Client: My starting design is a 68-residue minibinder against a nucleoside diphosphate kinase regulator from Hymenobacteraceae.

Target: MNTIYLTEKDYQRLLTLVQAQRHVNGTSSVEALGKELKRAKVVAPEEIPVDVITMNSTVRLKELKSKAEMIVTIVYPKEVDLPSRKISVLAPIGTAVLGCRVGDKIDWPLPQGTATYRVEELIYQPEAAGDFHL

Starting design: SEEERVRYFRRKSEEKLRRIMREDGEITREDLYGLYLVASMLFGKEIAERLFREFKRAARRIRREAAQ

The predicted pose of the binder on its target:
């Protein structure tokens, strides 16, 4: 059982975001994030495990078959910027990686099979760096 | 907007397909599914399926151009 850890600040911001998005469009990513929030463990920033993907974290993912790597930063929607690899937490990949830990595997459906990505490295976690204002 | 982000991704994807044809001499099914995978991660299944059809059409054009 994977425990998803969040700061109180991010928990409240994510909850507000999900509630607002359900009124506009209730995508499967919004509903999935809502379910994750219900079981999140809310802790002080200093208590976030150093290997957990949180908001504003930058993570490297590696597809196990092809060995292709992907670097993404998970951000709130207003901060999305594809050229700089800033991806919305509401995007399918954002919802899927939030709360994962280094070493976790994510299966992604393809028309003719499944790709498996592993969380290879947490390049930047704001909480571990002491960036609590993010 | 999402529309602007989709257009950006489509452009970069076609640039990548042209680079693959130039460097490898062929565009494989695995190359196209790789683009679908990223599209699905960024935009979801519906948009990714639309883009995949566009990527297949782009690959056909690029192959024709290379054969001339």
């Amino acid at each position: 059982m994977n425990t998803i850890y969040l700061t109180e600040k991010d928990y409240q911001r994510l909850l507000t975001l999900v509630q607002a998005q359900r009124h506009v469009n209730g995508t499967s990513s919004v509903e999935a994030l809502g379910k994750e929030l219900k079981r999140a463990k809310v802790v002080a920033p200093e208590e976030i495990p150093v290997d957990v993907i949180t908001m504003n974290s930058t993570v490297r993912l590696k597809e196990l078959k092809s060995k292709a790597e992907m670097i993404v930063t998970i951000v709130y929607p207003k901060e999305v910027d594809l050229p700089s690899r800033k991806i919305s937490v509401l995007a399918p990949i954002g919802t899927a990686v939030l709360g994962c830990r280094v070493g976790d595997k994510i299966d992604w459906p393809l028309p003719q099979g499944t790709a498996t990505y592993r969380v290879e490295e947490l390049i930047y976690q704001p909480e571990a760096a002491g960036d609590f204002h993010l | 907007s999402e529309e602007e982000r989709v257009r950006y991704f489509r452009r970069k994807s076609e640039e990548k397909l042209r680079r693959i044809m130039r460097e490898d001499g062929e565009i494989t099914r695995e190359d196209l599914y790789g683009l679908y995978l990223v599209a699905s991660m960024l935009f979801g299944k519906e948009i990714a399926e639309r883009l995949f059809r566009e990527f297949k059409r782009a690959a056909r054009r690029i192959r024709r151009e290379a054969a001339q």

How does it sit?

Consultant: Mostly on its second helix. Binder M41 nestles among target M70, I93, W108 and Y117, with a backbone-to-backbone hydrogen bond to I93. Binder S40 hydrogen-bonds to target W108, while L37 and L42 add hydrophobic contacts. Binder Y33 and Y36 lie along the target's L110–Q112 loop, and the first helix's R5 and Y8 meet the loop carrying target V80, L82 and P83. All structures and outcomes here are computed, not measured.

Client: Call the best design so far the reference. How does a binder with R29M and L42R compare?

Consultant: It is predicted to bind far more weakly. Binder R29 only grazes target Q112, whereas L42 rests on target I87. A charge against that hydrophobic residue may be costly, but the variant has no reliable pose to inspect.

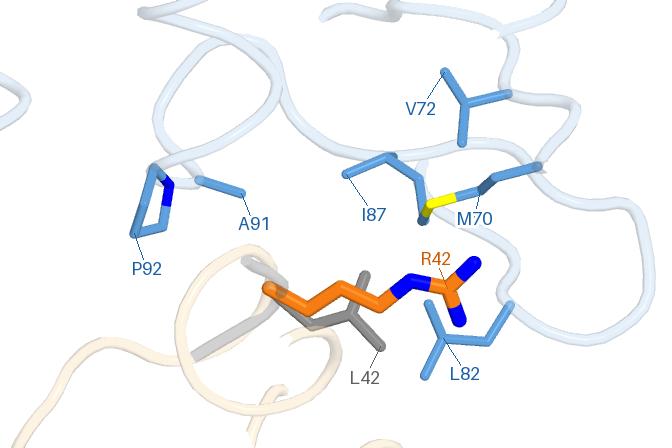
L42R, overlaid on the earlier pose, with the old side chain gray, the new one orange, and target residues including L82 and I87 blue. In every panel, a dashed line is a polar contact in that particular model; the discussion ignores those that don't recur across predictions.

Client: What's the verdict on Y8A with G34R?

Consultant: Favorable: much stronger predicted binding, making this the reference. Binder position 8 gives up target L82 and P83, Y33 loses its packing on target Q112, and neither glycine nor arginine at 34 holds a steady contact. The contacts don't explain the gain, though replacing glycine might stabilize the helix.

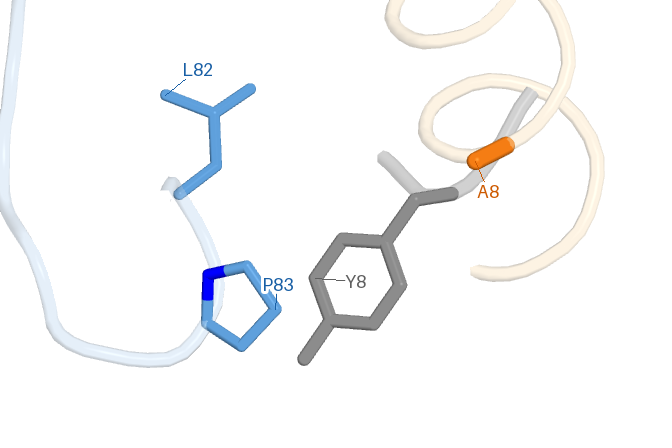
Y8A beside target L82 and P83.

Client: True or false: A8Y with L37A would favor binding.

Consultant: True, as modelled. The restored tyrosine regains target L82 and P83, while alanine only brushes target W108, L110 and Y117, where leucine packs. The ring's return may help, or the smaller residue may ease the fit. This becomes the reference, carrying G34R and L37A.

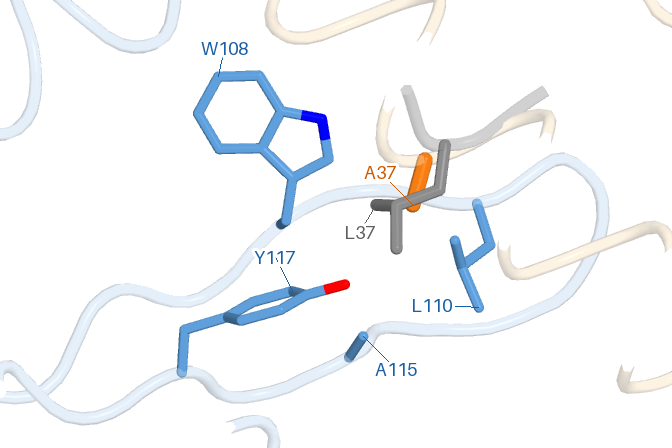
L37A facing target W108, L110, A115 and Y117.

Client: Do R34I and A37G damage the interface?

Consultant: Yes, predicted binding suffers. Isoleucine settles against target S66 and A68, which arginine only skims, but glycine loses touch with target Y117. F52, on the binder's third helix, also loses its contact with target P111. Glycine may loosen the second helix.

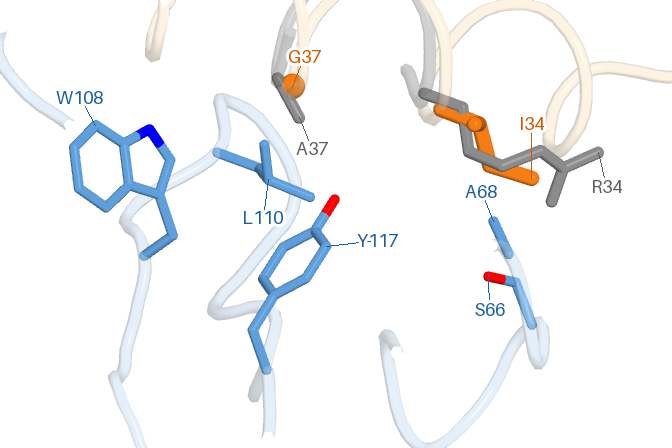
R34I and A37G with target S66, A68, W108, L110 and Y117.

Client: How does the design with Y8F and G44M bind?

Consultant: More weakly than the reference, by prediction. Phenylalanine keeps target L82 and P83. Methionine reaches target T27, whereas glycine lightly touches target P92, and binder Y33 and F52 come off target P111. Either the missing hydroxyl or a less flexible binder loop could be responsible.

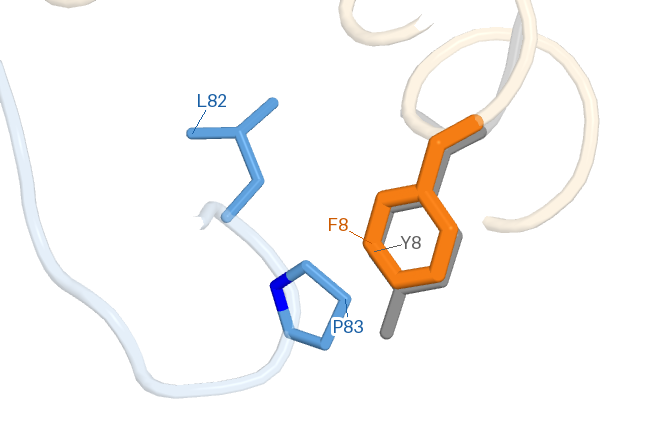
Y8F against target L82 and P83.

Client: What's the verdict on V38D with M41L?

Consultant: Unfavorable: weaker computed binding. Leucine keeps methionine's partners and backbone bond, but binder Y33 and F52 lose target P111. Aspartate presses on target M70, which valine hardly reaches, and that hydrophobic neighbor may suit a charge poorly.

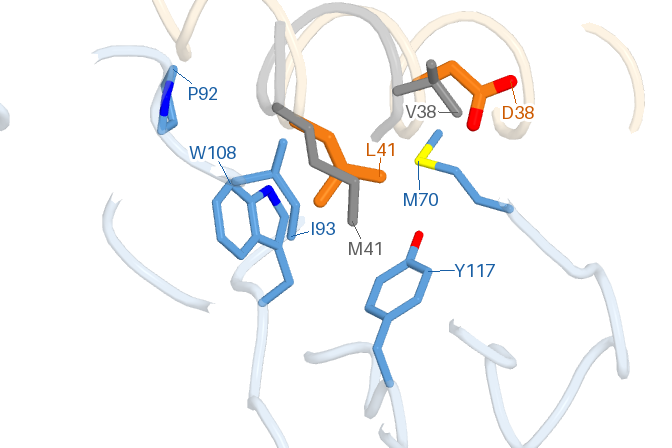
M41L and V38D among target M70, I93, W108 and Y117.

Client: True or false: Y8L with M41F would favor binding.

Consultant: False; it is predicted to disfavor binding strongly. Leucine loses tyrosine's hold on target L82 and P83. Phenylalanine retains methionine's contacts, though a rigid ring may fit among them less comfortably than a flexible chain.

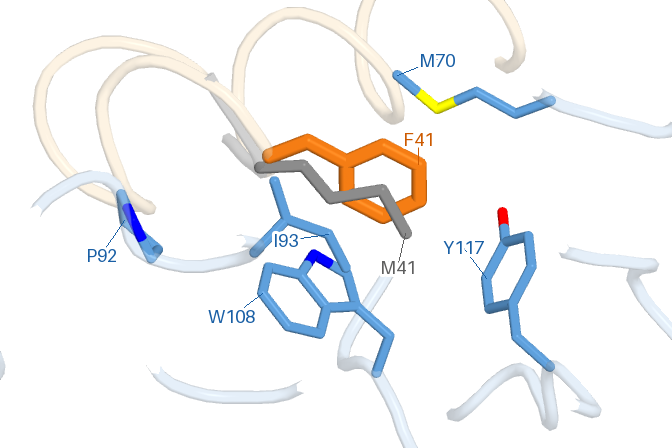
M41F among target M70, I93, W108 and Y117.

Client: Would Y36W with G44Y harm the interface?

Consultant: Yes, binding is expected to suffer greatly. Tryptophan keeps tyrosine's partners, target L110 and P111, while the new Y44 reaches target T27 and binder F52 loses target P111. Added bulk at either site may shift how the binder sits.

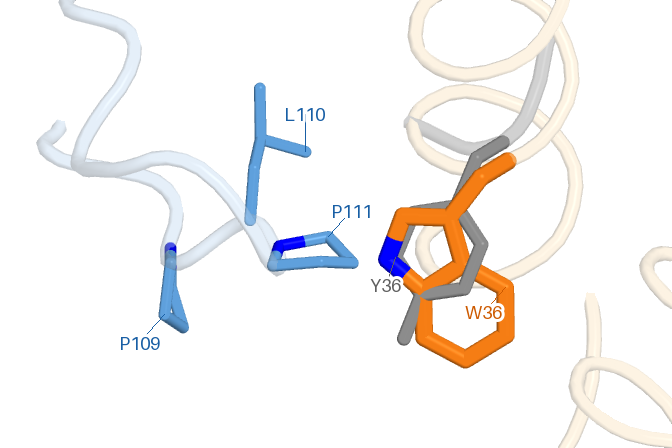
Y36W along target P109, L110 and P111.

Client: How does the design with R5E and L42V compare?

Consultant: It is predicted to bind about as well as the reference, which stays. Binder position 5 drops target V80 but keeps L82, and position 42 drops target L82 but keeps I87. Those lost contacts appear dispensable, and valine preserves the hydrophobic character at 42.

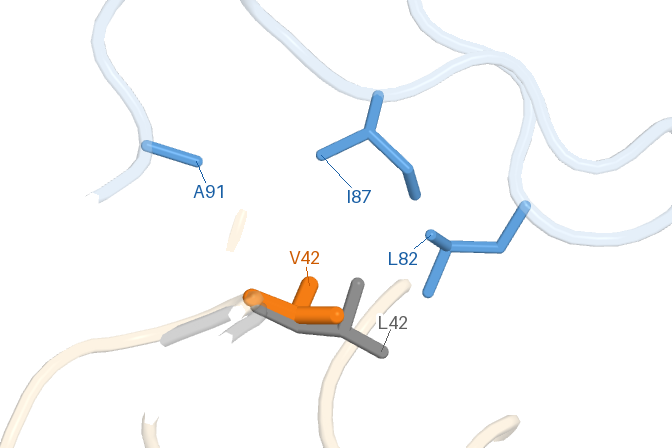
L42V near target L82, I87 and A91.

Client: Your verdict on Y8F with G44D?

Consultant: Unfavorable: modelled binding weakens. The ring again holds target L82 and P83, aspartate just grazes target T27, and binder F52 leaves target P111. Both Y8F designs so far also replace G44, so the two effects remain entangled.

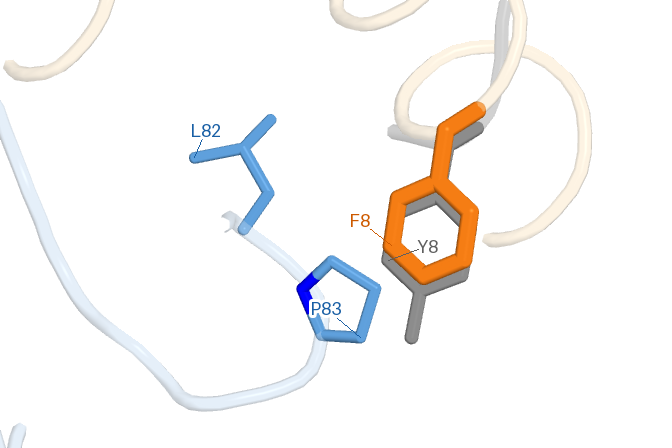
Y8F beside target L82 and P83.

Client: True or false: Y36E with M41F would favor binding.

Consultant: False; predicted binding falls steeply. Glutamate keeps target P111 but loses L110, and binder Y33 and F52 slip off that proline. F41 retains methionine's contacts. A charged side chain probably covers this nonpolar stretch poorly, though M41F may share the blame.

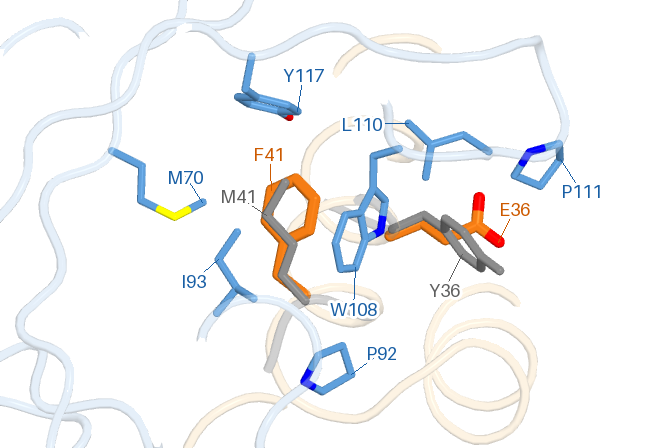
M41F and Y36E with target M70, I93, W108, L110 and P111.

Client: Can you tell me whether Y33W with S40I damages the interface?

Consultant: Yes, badly, according to the prediction. Binder position 33 moves from target P111 to Q112. Isoleucine has no hydroxyl to continue serine's hydrogen bond to target W108, and only skims P92 and L110. Binder Y36 also loses target L110, and F52 loses target P111. The missing bond is one plausible cause.

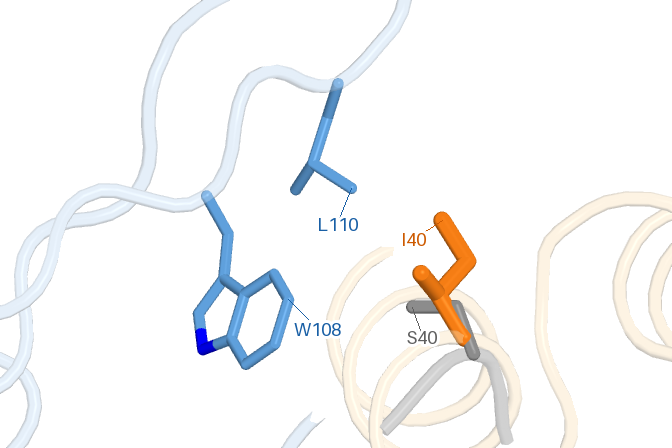
S40I near target W108 and L110.

Client: Describe how the design with Y8V and A37F binds.

Consultant: Far more weakly than the reference, as computed, with no dependable pose. Valine removes the ring that lies on target L82 and P83. Phenylalanine may be too large beside target W108, L110 and Y117, where alanine and leucine both fit.

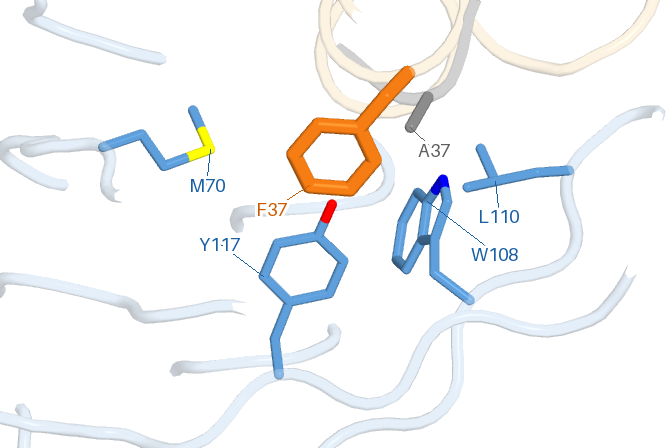
A37F with target M70, W108, L110 and Y117.

Client: What's the verdict on Y33D with M41L?

Consultant: Unfavorable: much weaker predicted binding. Tyrosine's packing on target P111 gives way to faint contact with L110 and P111. Leucine keeps the backbone bond but loses target M70, which binder L42 picks up. Aromatic rings pair well with proline, so losing this one may matter.

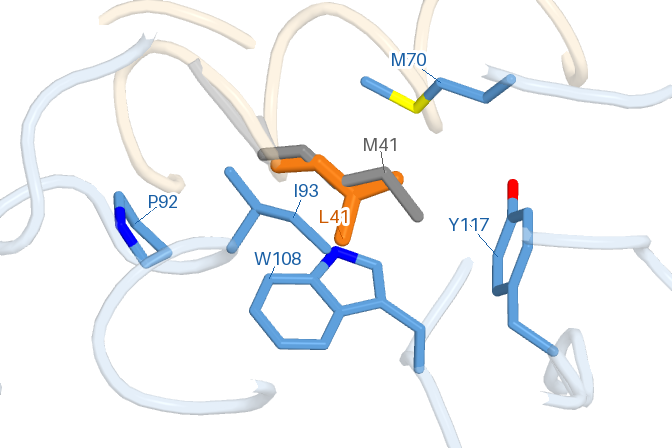
M41L among target M70, I93, W108 and Y117.

Client: True or false: R34Q with F43P would favor binding.

Consultant: False; expected binding drops sharply, and no trustworthy pose emerges. In the reference, binder R34 only brushes target S66 and A68, and F43 does the same to target L82. Proline may distort the end of the helix that carries most of the interface.

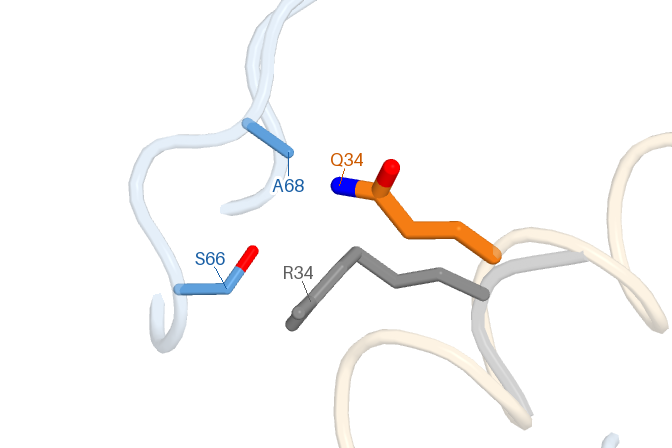
R34Q, overlaid on the earlier pose, near target S66 and A68.

Client: Do M41V and F43M hurt the interface?

Consultant: Yes, modelled binding suffers severely, and the binder's placement is uncertain. Short, branched valine may fail to span target M70, I93, W108 and Y117 as methionine does. Binder F43 has little target contact, but its ring could support the fold.

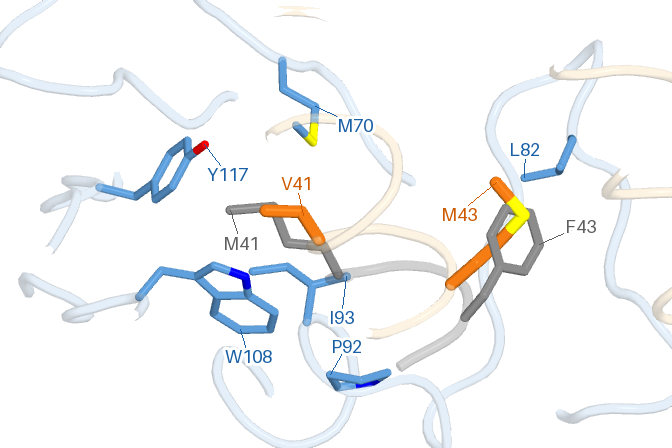
M41V and F43M with target M70, L82, I93, W108 and Y117.

Client: How does the design with F43I and F52S compare?

Consultant: Its predicted binding is far weaker. Binder position 43 loses its light touch on target L82, and 52 its packing on target P111. Binder Y33 and L42 also lose target P111 and L82, respectively. Removing both rings may disturb how the helices pack together.

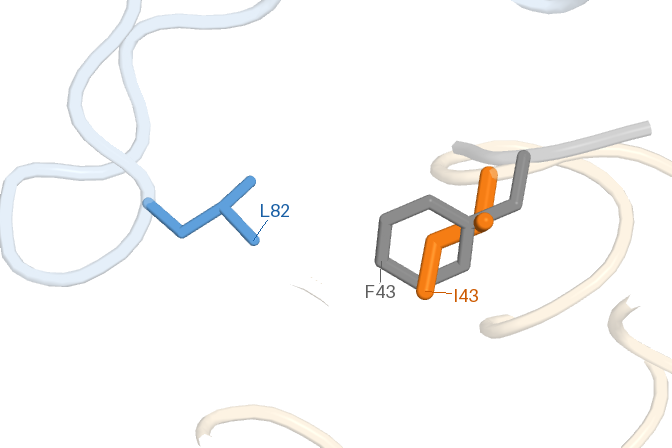
F43I near target L82.

Client: And the verdict on Y8V with R34H?

Consultant: Unfavorable: weaker binding is expected. Neither new residue holds a steady contact, so the packing on target L82 and P83 goes, along with the light touch on S66 and A68. Either mutation could account for the decline.

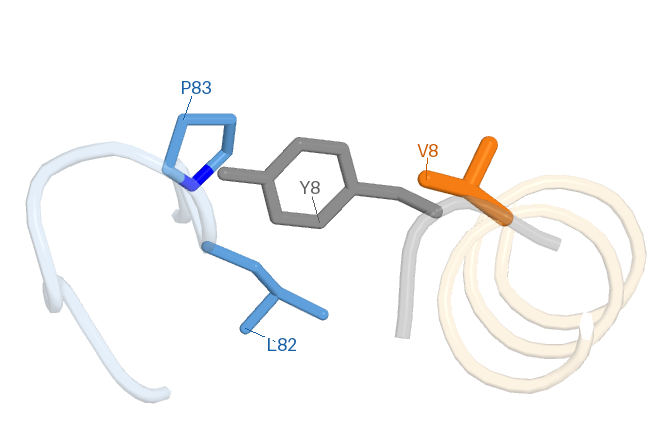
Y8V beside target L82 and P83.

Client: True or false: Y8F with S40V would favor binding.

Consultant: False; computed binding is much weaker. Phenylalanine keeps target L82 and P83, but valine loses serine's hydrogen bond to target W108 and merely grazes P92. Binder F52 loses target P111 too. The other Y8F designs decline less, which suggests that serine matters.

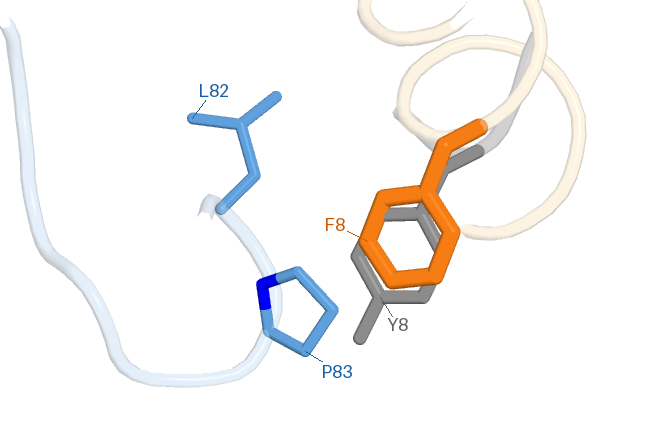
Y8F with target L82 and P83.

Client: Which design comes out best?

Consultant: The one carrying G34R and L37A. It is predicted to bind far better than the start, with a confidently modelled interface.

Final design: SEEERVRYFRRKSEEKLRRIMREDGEITREDLYRLYAVASMLFGKEIAERLFREFKRAARRIRREAAQ

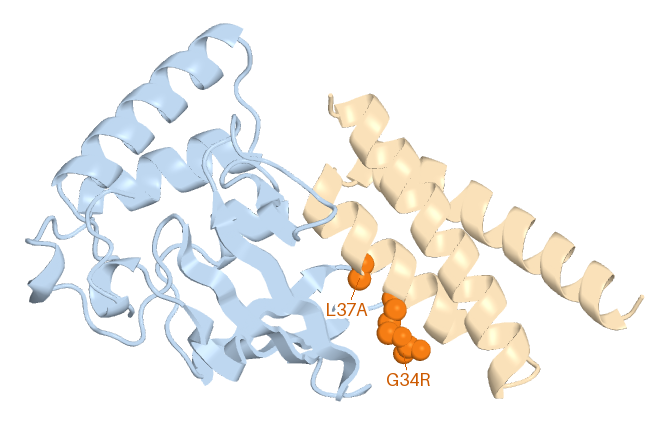
The final complex, target pale blue and binder pale orange, with the G34R and L37A side chains as orange spheres.

Client: So what does this target want from a binder?

Consultant: The mutations come in pairs, so single-position preferences are inferences. The predictions favor a helix presenting flexible, hydrophobic M41 to target M70, I93, W108 and Y117, with small, polar S40 hydrogen-bonding to target W108. They favor aromatic Y33, Y36 and F52 around target P111, and a nonpolar residue at 42, leucine or valine, against target I87. Binder Y8 suits target L82 and P83, although one large gain comes without it, and position 5 seems tolerant.

At the binder's lighter contacts, the predictions favor arginine at 34, alanine at 37, phenylalanine at 43 and glycine at 44, possibly for the sake of its own shape. They disfavor designs that put a charge at 33, 36, 38 or 42, swap S40 for a branched hydrophobic residue, replace M41, place glycine or a large ring at 37, or put proline at 43.